# DUF3168 domain-containing protein from Hymenobacter: working through mutations in a 68-residue minibinder

Target (DUF3168 domain-containing protein): MPTYDPILTIQKAVFKALGEAQINYVSTPISIYEFVPESAPNHYILLSQQSCIPGATSAARCKVWECTILLDIVTGFPSIQQSTSTVAGEIAAQVLEVLEGKRLELTNGFQMSPTQLIMSNNLIDNKTKDMIDVHRFLRFSFGLEQHQ

Starting binder: SERALRRARRRAIELVQDFVFDYQESGGGKGAIESLELDYDEDEEAFYLYVIYSDGSEVIEYTPEEVQ

Computed backbone of the complex, before any changes:
Amino acid sequence: MPTYDPILTIQKAVFKALGEAQINYVSTPISIYEFVPESAPNHYILLSQQSCIPGATSAARCKVWECTILLDIVTGFPSIQQSTSTVAGEIAAQVLEVLEGKRLELTNGFQMSPTQLIMSNNLIDNKTKDMIDVHRFLRFSFGLEQHQ
Amino acid sequence: SERALRRARRRAIELVQDFVFDYQESGGGKGAIESLELDYDEDEEAFYLYVIYSDGSEVIEYTPEEVQ
């Protein structure tokens, strides 16, 4: 049986779930990128990192992986005085509603344990005096199994 | 160049996330991270990270990163 790449499988499922959720802030849709375009709006979600570590093969001969995805919720402001963590926090709440504790529909014969949030934090990035990004990072863990 | 700085900034942000993960795995001896702030120092051509912990301590983590 060929071994499929589990991270591509979970990444596709995550993008699909988040895209279908119509994540927004004050009725403005929030785009999800793998690569940030030059014309990106002030608020967006970036898939920043992904990893997959193979686990022990079970007695039932299923392949097991521990996969992670780091989502970077970026919100942009024209000054530190106008900045707030609330915008990224409200977007993060929608992401959590979609992913946390959920089993996503997977392809290529994969099944998964419920999605688990394993890390959340903010970061202020002082890009220029007139451009401040406030980030909310969400790191999710996915236990994937492939049977046959 | 502007492209090189953008790449270096992305790498610096990734290193911040490694720092946060490692801090949480260590048990978080200074309490929760309450604030993280990234700045670029043009003279040093490096990013640094300003950290405030819930125990009230403040630390500047200096992460030299050349623009390439």
């Amino acid at each position: 049986m060929p071994t499929y790449d589990p991270i591509l499988t979970i990444q596709k499922a995550v993008f699909k779930a988040l895209g279908e959720a119509q994540i927004n802030y004050v009725s403005t849709p929030i785009s999800i990128y793998e690569f940030v375009p030059e014309s990106a709006p002030n608020h967006y979600i970036l898939l920043s990192q992904q990893s997959c570590i193979p686990g022990a093969t079970s007695a039932a001969r299923c392949k097991v992986w521990e996969c992670t995805i780091l989502l970077d919720i970026v919100t942009g402001f024209p000054s530190i005085q106008q900045s707030t963590s609330t915008v990224a926090g409200e977007i993060a709440a929608q992401v959590l509603e979609v992913l946390e504790g959920k089993r996503l529909e997977l392809t290529n014969g994969f099944q998964m344990s419920p999605t688990q949030l394993i890390m959340s934090n903010n970061l202020i990035d002082n890009k220029t005096k007139d451009m401040i990004d406030v980030h909310r990072f969400l790191r999710f863990s996915f236990g994937l199994e492939q049977h046959q | 160049s502007e492209r090189a700085l953008r790449r270096a900034r992305r790498r610096a942000i990734e290193l911040v996330q490694d720092f946060v993960f490692d801090y949480q795995e260590s048990g978080g001896g200074k309490g929760a991270i309450e604030s993280l702030e990234l700045d670029y120092d043009e003279d040093e051509e490096a990013f640094y990270l300003y950290v405030i912990y819930s125990d009230g301590s403040e630390v500047i983590e200096y992460t030299p990163e050349e623009v390439q």

Everything below, structures and binding outcomes alike, comes from computed models of the complex and how favorable their interfaces look, not from measurements.

## E66D

The first candidate changes one residue of the starting binder. E66 sits in a loop near the C-terminus and has no lasting contact with the target. The mutation keeps the negative charge and shortens the side chain.

The modeled complex suggests that E66D, versus the parent, leaves binding to the target about the same. D66 doesn't reach the target either, which probably explains the flat result. The parent stays as it was.

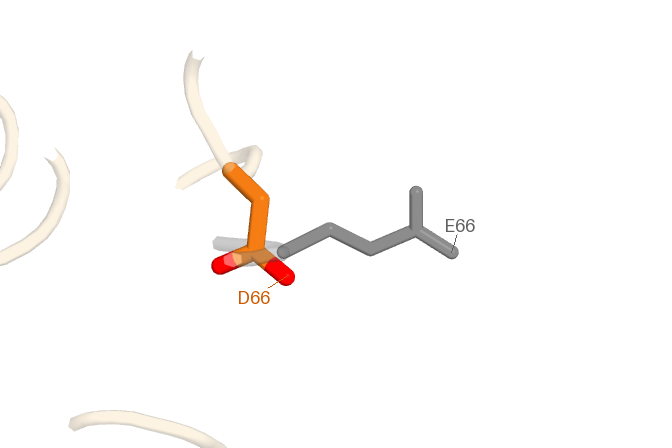
Close-up of E66D, with the old side chain in gray and the new one in orange; target residues would be blue, but none is close enough to be drawn. In every panel, a dashed line is a polar contact in that particular model; the text counts only contacts that most of the models share.

## R6H

R6 is in helix 1 of the binder, where it only grazes the target's E38. The mutation swaps a long, positively charged side chain for a shorter ring that carries much less positive charge.

With R6H, the overall complex is predicted to be about as tightly bound as before. H6 loses the touch on E38, while the binder's F21 now rests against the target's R139. The old contact was slight, so there was probably little to lose. The mutation isn't carried forward.

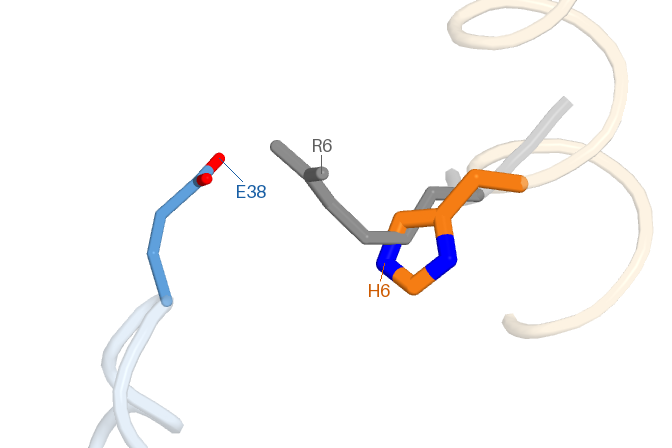
Close-up of R6H, with the target's E38.

## F21M/L36R

F21, in helix 1, lies against the target's M119. L36, in strand 1, covers the target's L123 and pairs backbone to backbone with I124. This candidate puts a flexible, nonpolar side chain at 21 and a long, charged one at 36.

Summary line: F21M/L36R and predicted binding to the target. Direction: upward. M21 keeps M119 and adds the target's R139. R36 gives up L123 but contacts N121, hydrogen-bonds to the backbone of N122 and keeps the pairing with I124. The added polar contacts at 36 may help, but the two mutations came together, so neither gets the credit. Both go into the new parent.

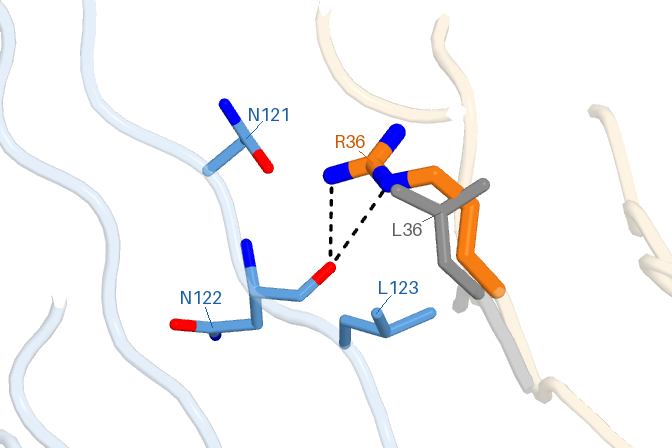
Close-up of L36R, with the target's N121, N122 and L123.

## I13K/Q17M/E37A

I13 and Q17 are in helix 1. I13 sits against the target's L123 and F137; Q17 contacts L70 and F137 and hydrogen-bonds to N121. E37, in strand 1, contacts I124 and N126 and hydrogen-bonds to N126. The candidate brings a charge to 13, removes the polar group at 17 and trims 37 to a methyl.

Engineered into the parent, the I13K/Q17M/E37A mutations are predicted to loosen binding to the target by a wide margin. The model can't place this binder with confidence, so its new contacts can't be read. A plausible factor is K13, which puts a charge where I13 met nonpolar L123 and F137. The parent is unchanged.

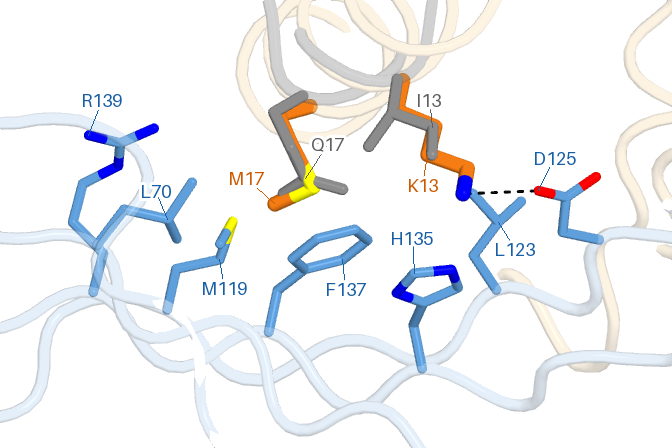
Close-up of Q17M and I13K, with the target's L70, M119, L123, D125, H135, F137 and R139.

## R6L/Q17K/E37R

The same parent now takes three other changes. R6 grazes the target's E38, Q17 contacts L70 and F137 and hydrogen-bonds to N121, and E37 contacts I124 and N126 with a hydrogen bond to N126. The mutations remove a positive charge at 6, add one at 17 and reverse the charge at 37.

The predicted effect of R6L/Q17K/E37R on binding, judged against the parent, is a large reduction. Yet K17 looks busy: it forms a salt bridge with the target's D72, hydrogen-bonds to S48 and contacts Q49, L70 and F137. L6 touches nothing lasting, and R37 still contacts I124 and N126 but loses the hydrogen bond. That loss may contribute, though the contacts don't explain so large a drop. None of the three is kept.

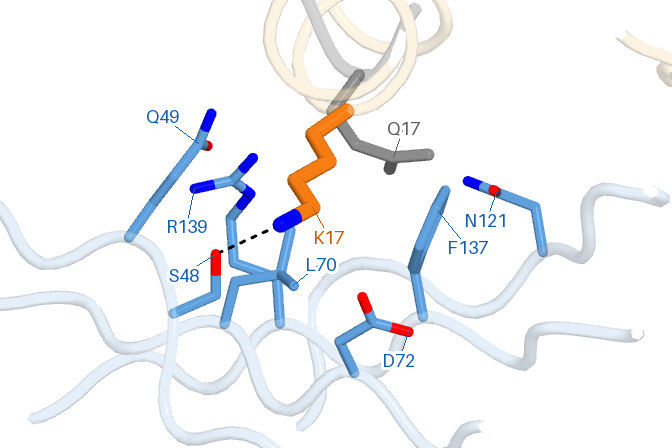
Close-up of Q17K, with the target's S48, Q49, L70, D72, N121, F137 and R139.

## L38I/L49Y

L38, in strand 1, pairs through its backbone with the target's I124 and N126, and its side chain rests on D125. L49, in strand 2, just reaches L123. One mutation moves the branch point of a nonpolar side chain; the other brings in a larger aromatic ring.

The modeled complex suggests that L38I/L49Y, versus the parent, loosens binding to the target. I38 keeps the backbone pairing and adds L123, while Y49 makes no lasting contact. Elsewhere, the binder's I13 loses L123, V20 loses N121 and R9 loses a hydrogen bond to the backbone of K127. Those losses in the helix may outweigh the gain at 38. The parent stands.

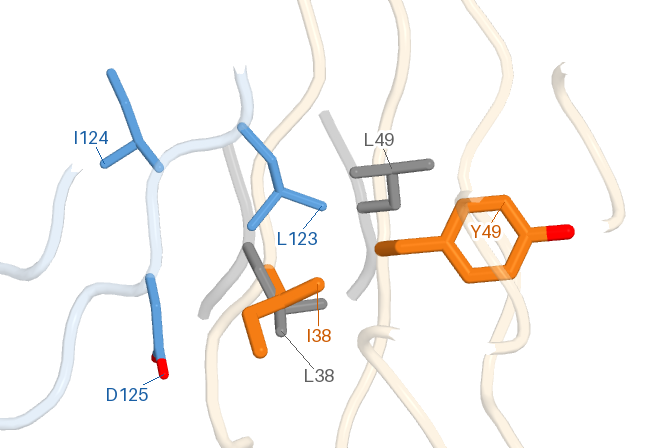
Close-up of L38I and L49Y, with the target's L123, I124 and D125.

## R9Y/E37G

R9, in helix 1, forms a salt bridge with the target's D125, contacts K127 and hydrogen-bonds to the K127 backbone. E37 contacts I124 and N126 and hydrogen-bonds to N126. The candidate replaces a charged side chain with a mostly uncharged aromatic one, and strips 37 down to glycine.

With R9Y/E37G, the overall complex is predicted to be far more loosely bound. The binder's placement is too uncertain for its contacts to be read. Y9 can't supply the positive charge that pairs with D125, which may be part of the problem. Neither mutation is carried forward.

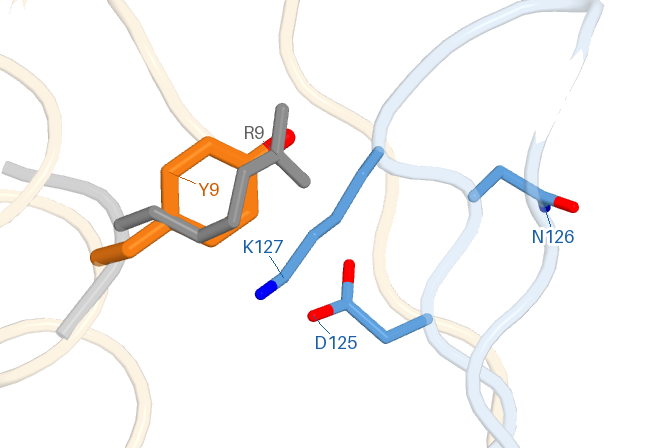
Close-up of R9Y, with the target's D125, N126 and K127.

## V16L/R36W

V16, in helix 1, sits against the target's L123. R36 contacts N121, hydrogen-bonds to the N122 backbone and pairs with I124. Both mutations add nonpolar bulk, and the second removes a charge.

Summary line: V16L/R36W and predicted binding to the target. Direction: steeply downward. L16 still meets L123, and W36 covers N121 and L123. But W36 loses both the N122 hydrogen bond and the backbone pairing with I124, and the binder's V20 loses N121. The large ring at 36 may be too bulky for the strand pairing. The parent is kept.

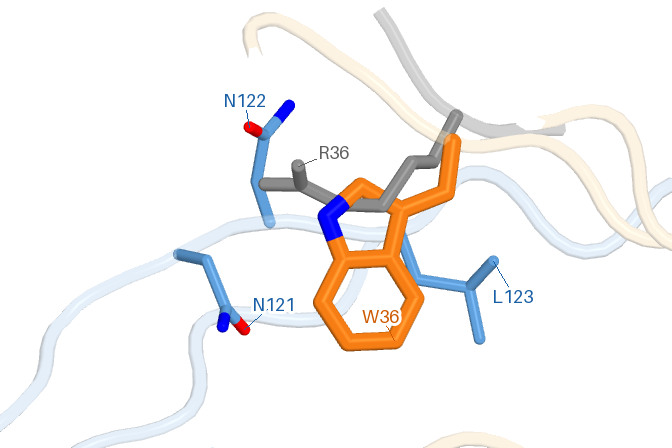
Close-up of R36W, with the target's N121, N122 and L123.

## E14I/L38V/L49I

E14, in helix 1, lightly touches the target's S48 and Q49. L38 has its backbone pairing with I124 and N126 and its side chain on D125, and L49 just reaches L123. The mutations make 14 nonpolar and put branched side chains at 38 and 49.

Engineered into the parent, E14I/L38V/L49I is predicted to loosen binding to the target. I14 rests on Q49, V38 trades D125 for L123 with its pairing intact, and I49 touches nothing lasting. The binder's V20 also loses N121. These shifts are small and mixed, and don't clearly explain the result. All three mutations are dropped.

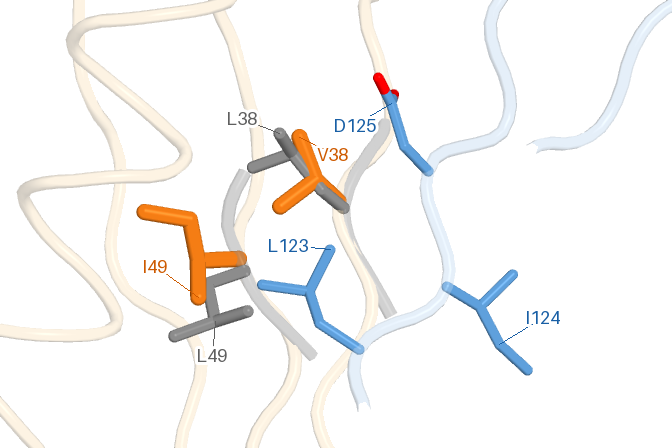
Close-up of L38V and L49I, with the target's L123, I124 and D125.

## R10P/R36V

R10, in helix 1, forms a salt bridge with the target's D72. R36 contacts N121, hydrogen-bonds to the N122 backbone and pairs with I124. The candidate places a proline within the helix and a short nonpolar side chain at 36.

The predicted effect of R10P/R36V on binding, judged against the parent, is a large reduction. P10 makes no lasting contact; V36 gains L123 and keeps the I124 pairing, but loses N121 and N122. Proline is a poor fit inside a helix, so P10 is a reasonable suspect. The parent remains.

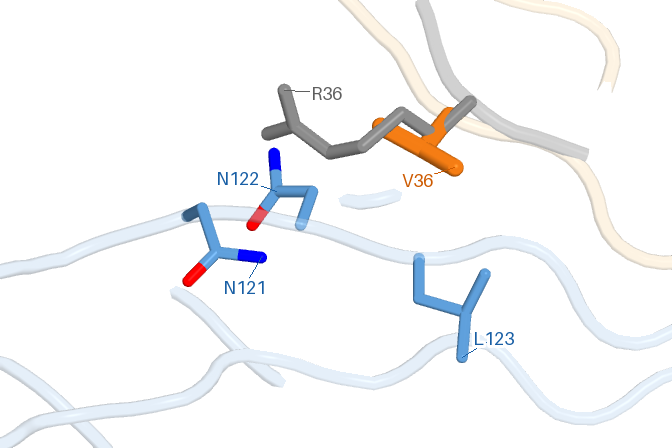
Close-up of R36V, with the target's N121, N122 and L123.

## V20I/G29P/R36L

V20, in helix 1, contacts the target's M119 and N121. G29, in a loop, touches nothing lasting. R36 has the N121, N122 and I124 contacts described above. The candidate enlarges 20 slightly, stiffens the loop and returns 36 to the starting leucine.

The modeled complex suggests that V20I/G29P/R36L, versus the parent, tightens binding to the target. I20 keeps its contacts and adds F137, P29 stays clear of the target, and L36 is back on L123 with its pairing intact. The binder's Q17 now hydrogen-bonds to S48 and Q49 instead of N121. The extra nonpolar contact at 20 may help, but nothing separates the three. All are carried forward, alongside M21.

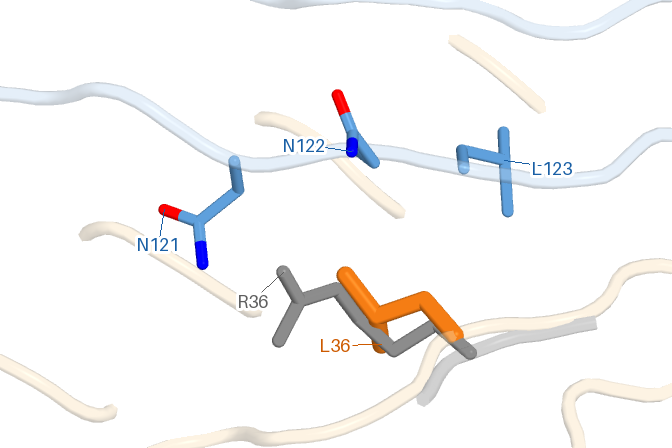
Close-up of R36L, with the target's N121, N122 and L123.

## R9K/I20H/L38K

In the new parent, R9 pairs with the target's D125 and contacts K127, I20 contacts M119, N121 and F137, and L38 pairs with I124 and N126 while resting on D125. The candidate keeps the charge at 9 but brings polar or charged groups to 20 and 38.

With R9K/I20H/L38K, the overall complex is predicted to be far more loosely bound. Again the model has no trustworthy placement, so the new contacts stay unknown. H20 puts a more polar group against M119 and F137, which may hurt. The parent doesn't change.

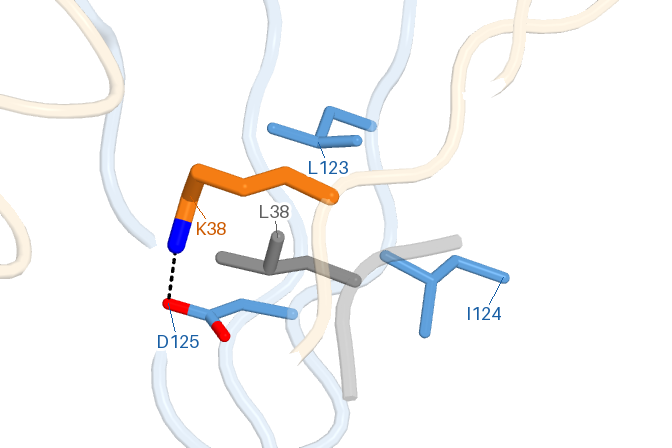
Close-up of L38K, with the target's L123, I124 and D125.

## R10A/L36K

R10 contacts the target's L46 and forms a salt bridge with D72. L36 covers L123 and pairs with I124. One mutation removes a long charged side chain, and the other adds one.

Summary line: R10A/L36K and predicted binding to the target. Direction: steeply downward. A10 reaches nothing, while K36 contacts N121, N122 and L123, hydrogen-bonds to the N122 backbone and keeps the I124 pairing. The binder's Q17 gives up S48 and Q49 for N121. Losing the charge pair with D72 may matter, but the contacts don't account for the size of the drop. The parent stays.

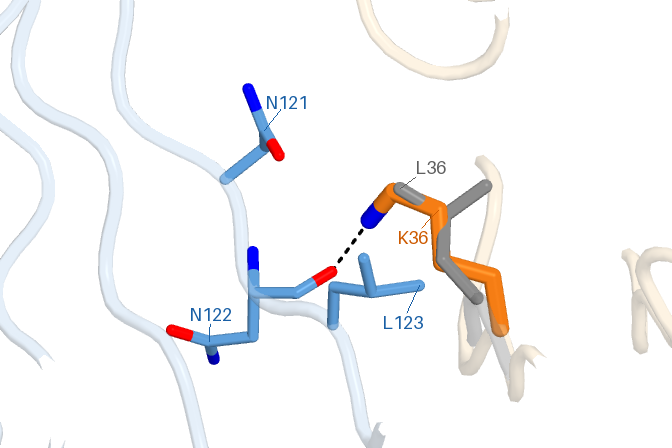
Close-up of L36K, with the target's N121, N122 and L123.

## R6K/V16E

R6 now forms a salt bridge with the target's E38, and V16 sits against L123. The candidate keeps the positive charge at 6 and puts a negative one at 16.

Engineered into the parent, the R6K/V16E mutations are predicted to loosen binding to the target greatly. K6 makes no lasting contact. E16 hydrogen-bonds to N121 and still touches L123, but the binder's I13 loses L123 and H135. A likely reason is the charge that E16 places beside nonpolar L123. Neither mutation is kept.

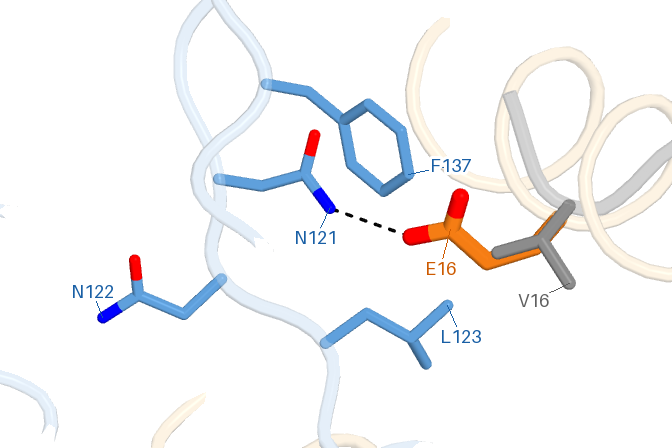
Close-up of V16E, with the target's N121, N122, L123 and F137.

## R9H/L38M

R9 pairs with the target's D125 and contacts K127; L38 pairs with I124 and N126 and rests on D125. The mutations put a smaller polar ring at 9 and a flexible nonpolar chain at 38.

The predicted effect of R9H/L38M on binding, judged against the parent, is roughly neutral. H9 hydrogen-bonds to D125 and still contacts K127, and M38 keeps the backbone pairing but leaves D125. The preserved polar link to D125 may be why little changes. The parent is retained.

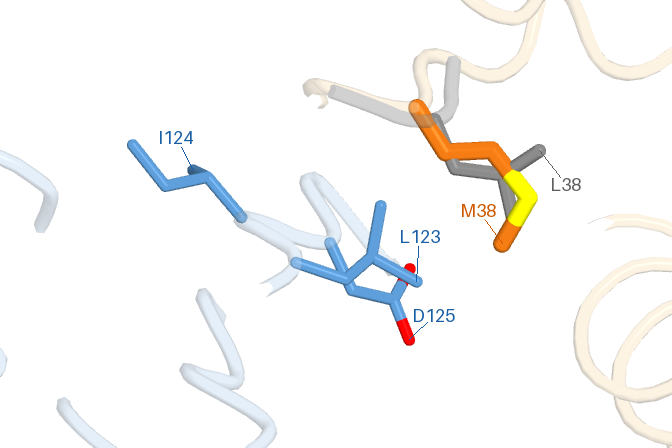
Close-up of L38M, with the target's L123, I124 and D125.

## Q17H

Q17 hydrogen-bonds to the target's S48 and Q49 and lies against L70 and F137. This single mutation replaces a flexible polar side chain with a polar ring.

The modeled complex suggests that Q17H, versus the parent, loosens binding to the target. H17 keeps the S48 hydrogen bond and touches Q49, L70 and F137, but no longer hydrogen-bonds to Q49. The binder's I13 also loses L123 and H135, and R10 loses D72. The ring may simply suit this spot less well than glutamine's slimmer chain. Q17 stays.

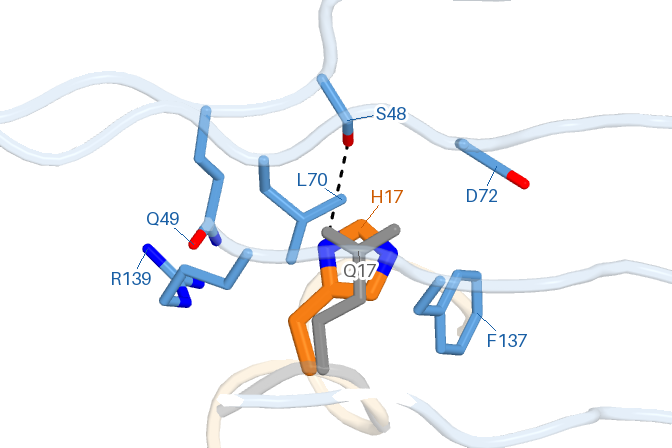
Close-up of Q17H, with the target's S48, Q49, L70, D72, F137 and R139.

## Q17D/L38T

The same Q17 contacts are at stake, along with L38's pairing to I124 and N126 and its contact with D125. The candidate puts a short, negatively charged side chain at 17 and a small polar one at 38.

With Q17D/L38T, the overall complex is predicted to be far more loosely bound. D17 forms a salt bridge with the target's R139 and still touches L70, but loses S48, Q49 and F137. T38 keeps its pairing and contacts L123 and D125. The shorter side chain at 17 probably gives up more than its new charge pair returns. The parent holds.

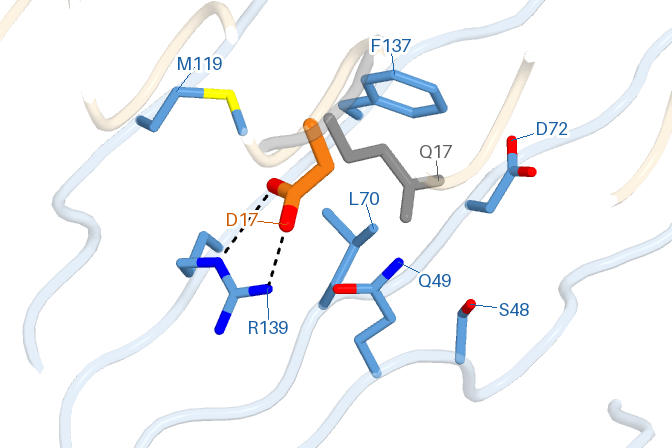
Close-up of Q17D, with the target's S48, Q49, L70, D72, M119, F137 and R139.

## R6Q/E14I/D39Y

R6 forms a salt bridge with the target's E38, E14 makes a hydrogen bond to Q49 through its backbone, and D39, in strand 1, lightly touches N126. The mutations remove charge at all three positions and add an aromatic ring at 39.

Summary line: R6Q/E14I/D39Y and predicted binding to the target. Direction: none to speak of. Q6 loses E38, I14 only brushes S48 and Q49, and Y39 lies more firmly against N126. The larger surface of Y39 may offset what is lost elsewhere. The parent is unchanged.

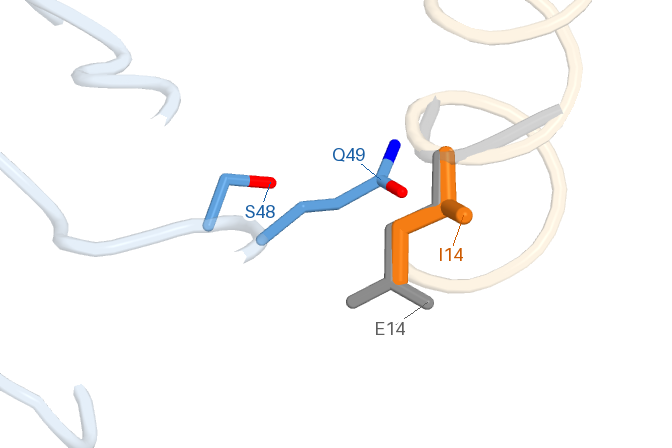
Close-up of E14I, with the target's S48 and Q49.

## D55K

D55 is in a loop of the binder and has no lasting contact with the target. This single mutation reverses its charge.

Engineered into the parent, the D55K mutation is predicted to tighten binding to the target. K55 makes no lasting contact either, so the contacts don't explain the gain. The mutation is carried forward.

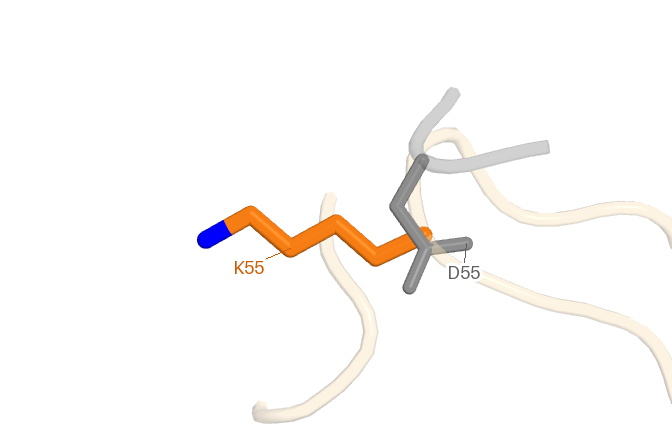
Close-up of D55K; no target residue is close enough to be drawn.

## The best design

The best design is the last parent, which carries V20I, F21M, G29P and D55K relative to the start, with L36 back in place. It is predicted to bind far better than the starting binder.

Final binder: SERALRRARRRAIELVQDFIMDYQESGGPKGAIESLELDYDEDEEAFYLYVIYSKGSEVIEYTPEEVQ

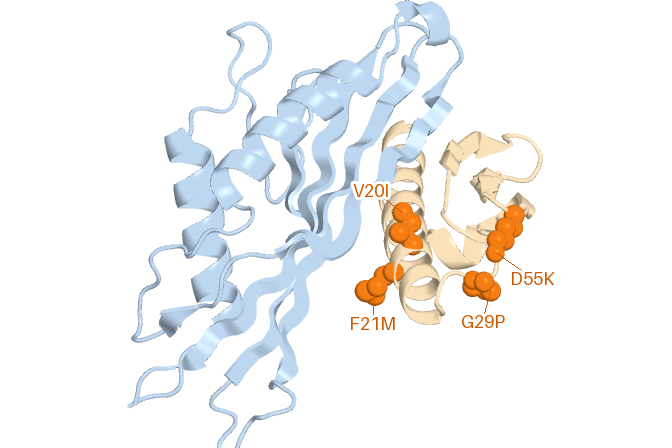
The whole final complex, with the target in pale blue, the binder in pale orange and the side chains that differ from the start as orange spheres.

## What this target wants from a binder

The predictions favor a nonpolar helix face at I13, V16 and I20, set against the target's L123, H135, F137 and M119. Candidates that brought charged or more polar groups there fared much worse, though always alongside other mutations.

Position 17 wants glutamine, which combines hydrogen bonding near S48 with contact to L70 and F137. Histidine alone is predicted to be worse, and the candidates with lysine, methionine or aspartate fared worse still. A new salt bridge there is no guarantee of a gain.

At the helix edge, position 9 wants a polar partner for the target's D125: arginine serves, and histidine appears tolerable. R6 can pair with E38, but its loss alone cost little. Proline and alanine at 10 both came with large losses, so arginine is the safer choice there, although its link to D72 comes and goes.

In strand 1, backbone pairing with I124 and N126 is worth protecting. Leucine suits 36 in the best design; arginine also worked in an earlier parent, so this position depends on its surroundings. Tryptophan, valine and lysine there all came with large losses. At 37, keep glutamate for N126, since every candidate that replaced it did much worse, if never on its own. At 38, leucine is the safe choice and methionine looks tolerable.

Finally, D55K is a reminder that a position without contacts can still shift the prediction, for reasons the contacts don't show.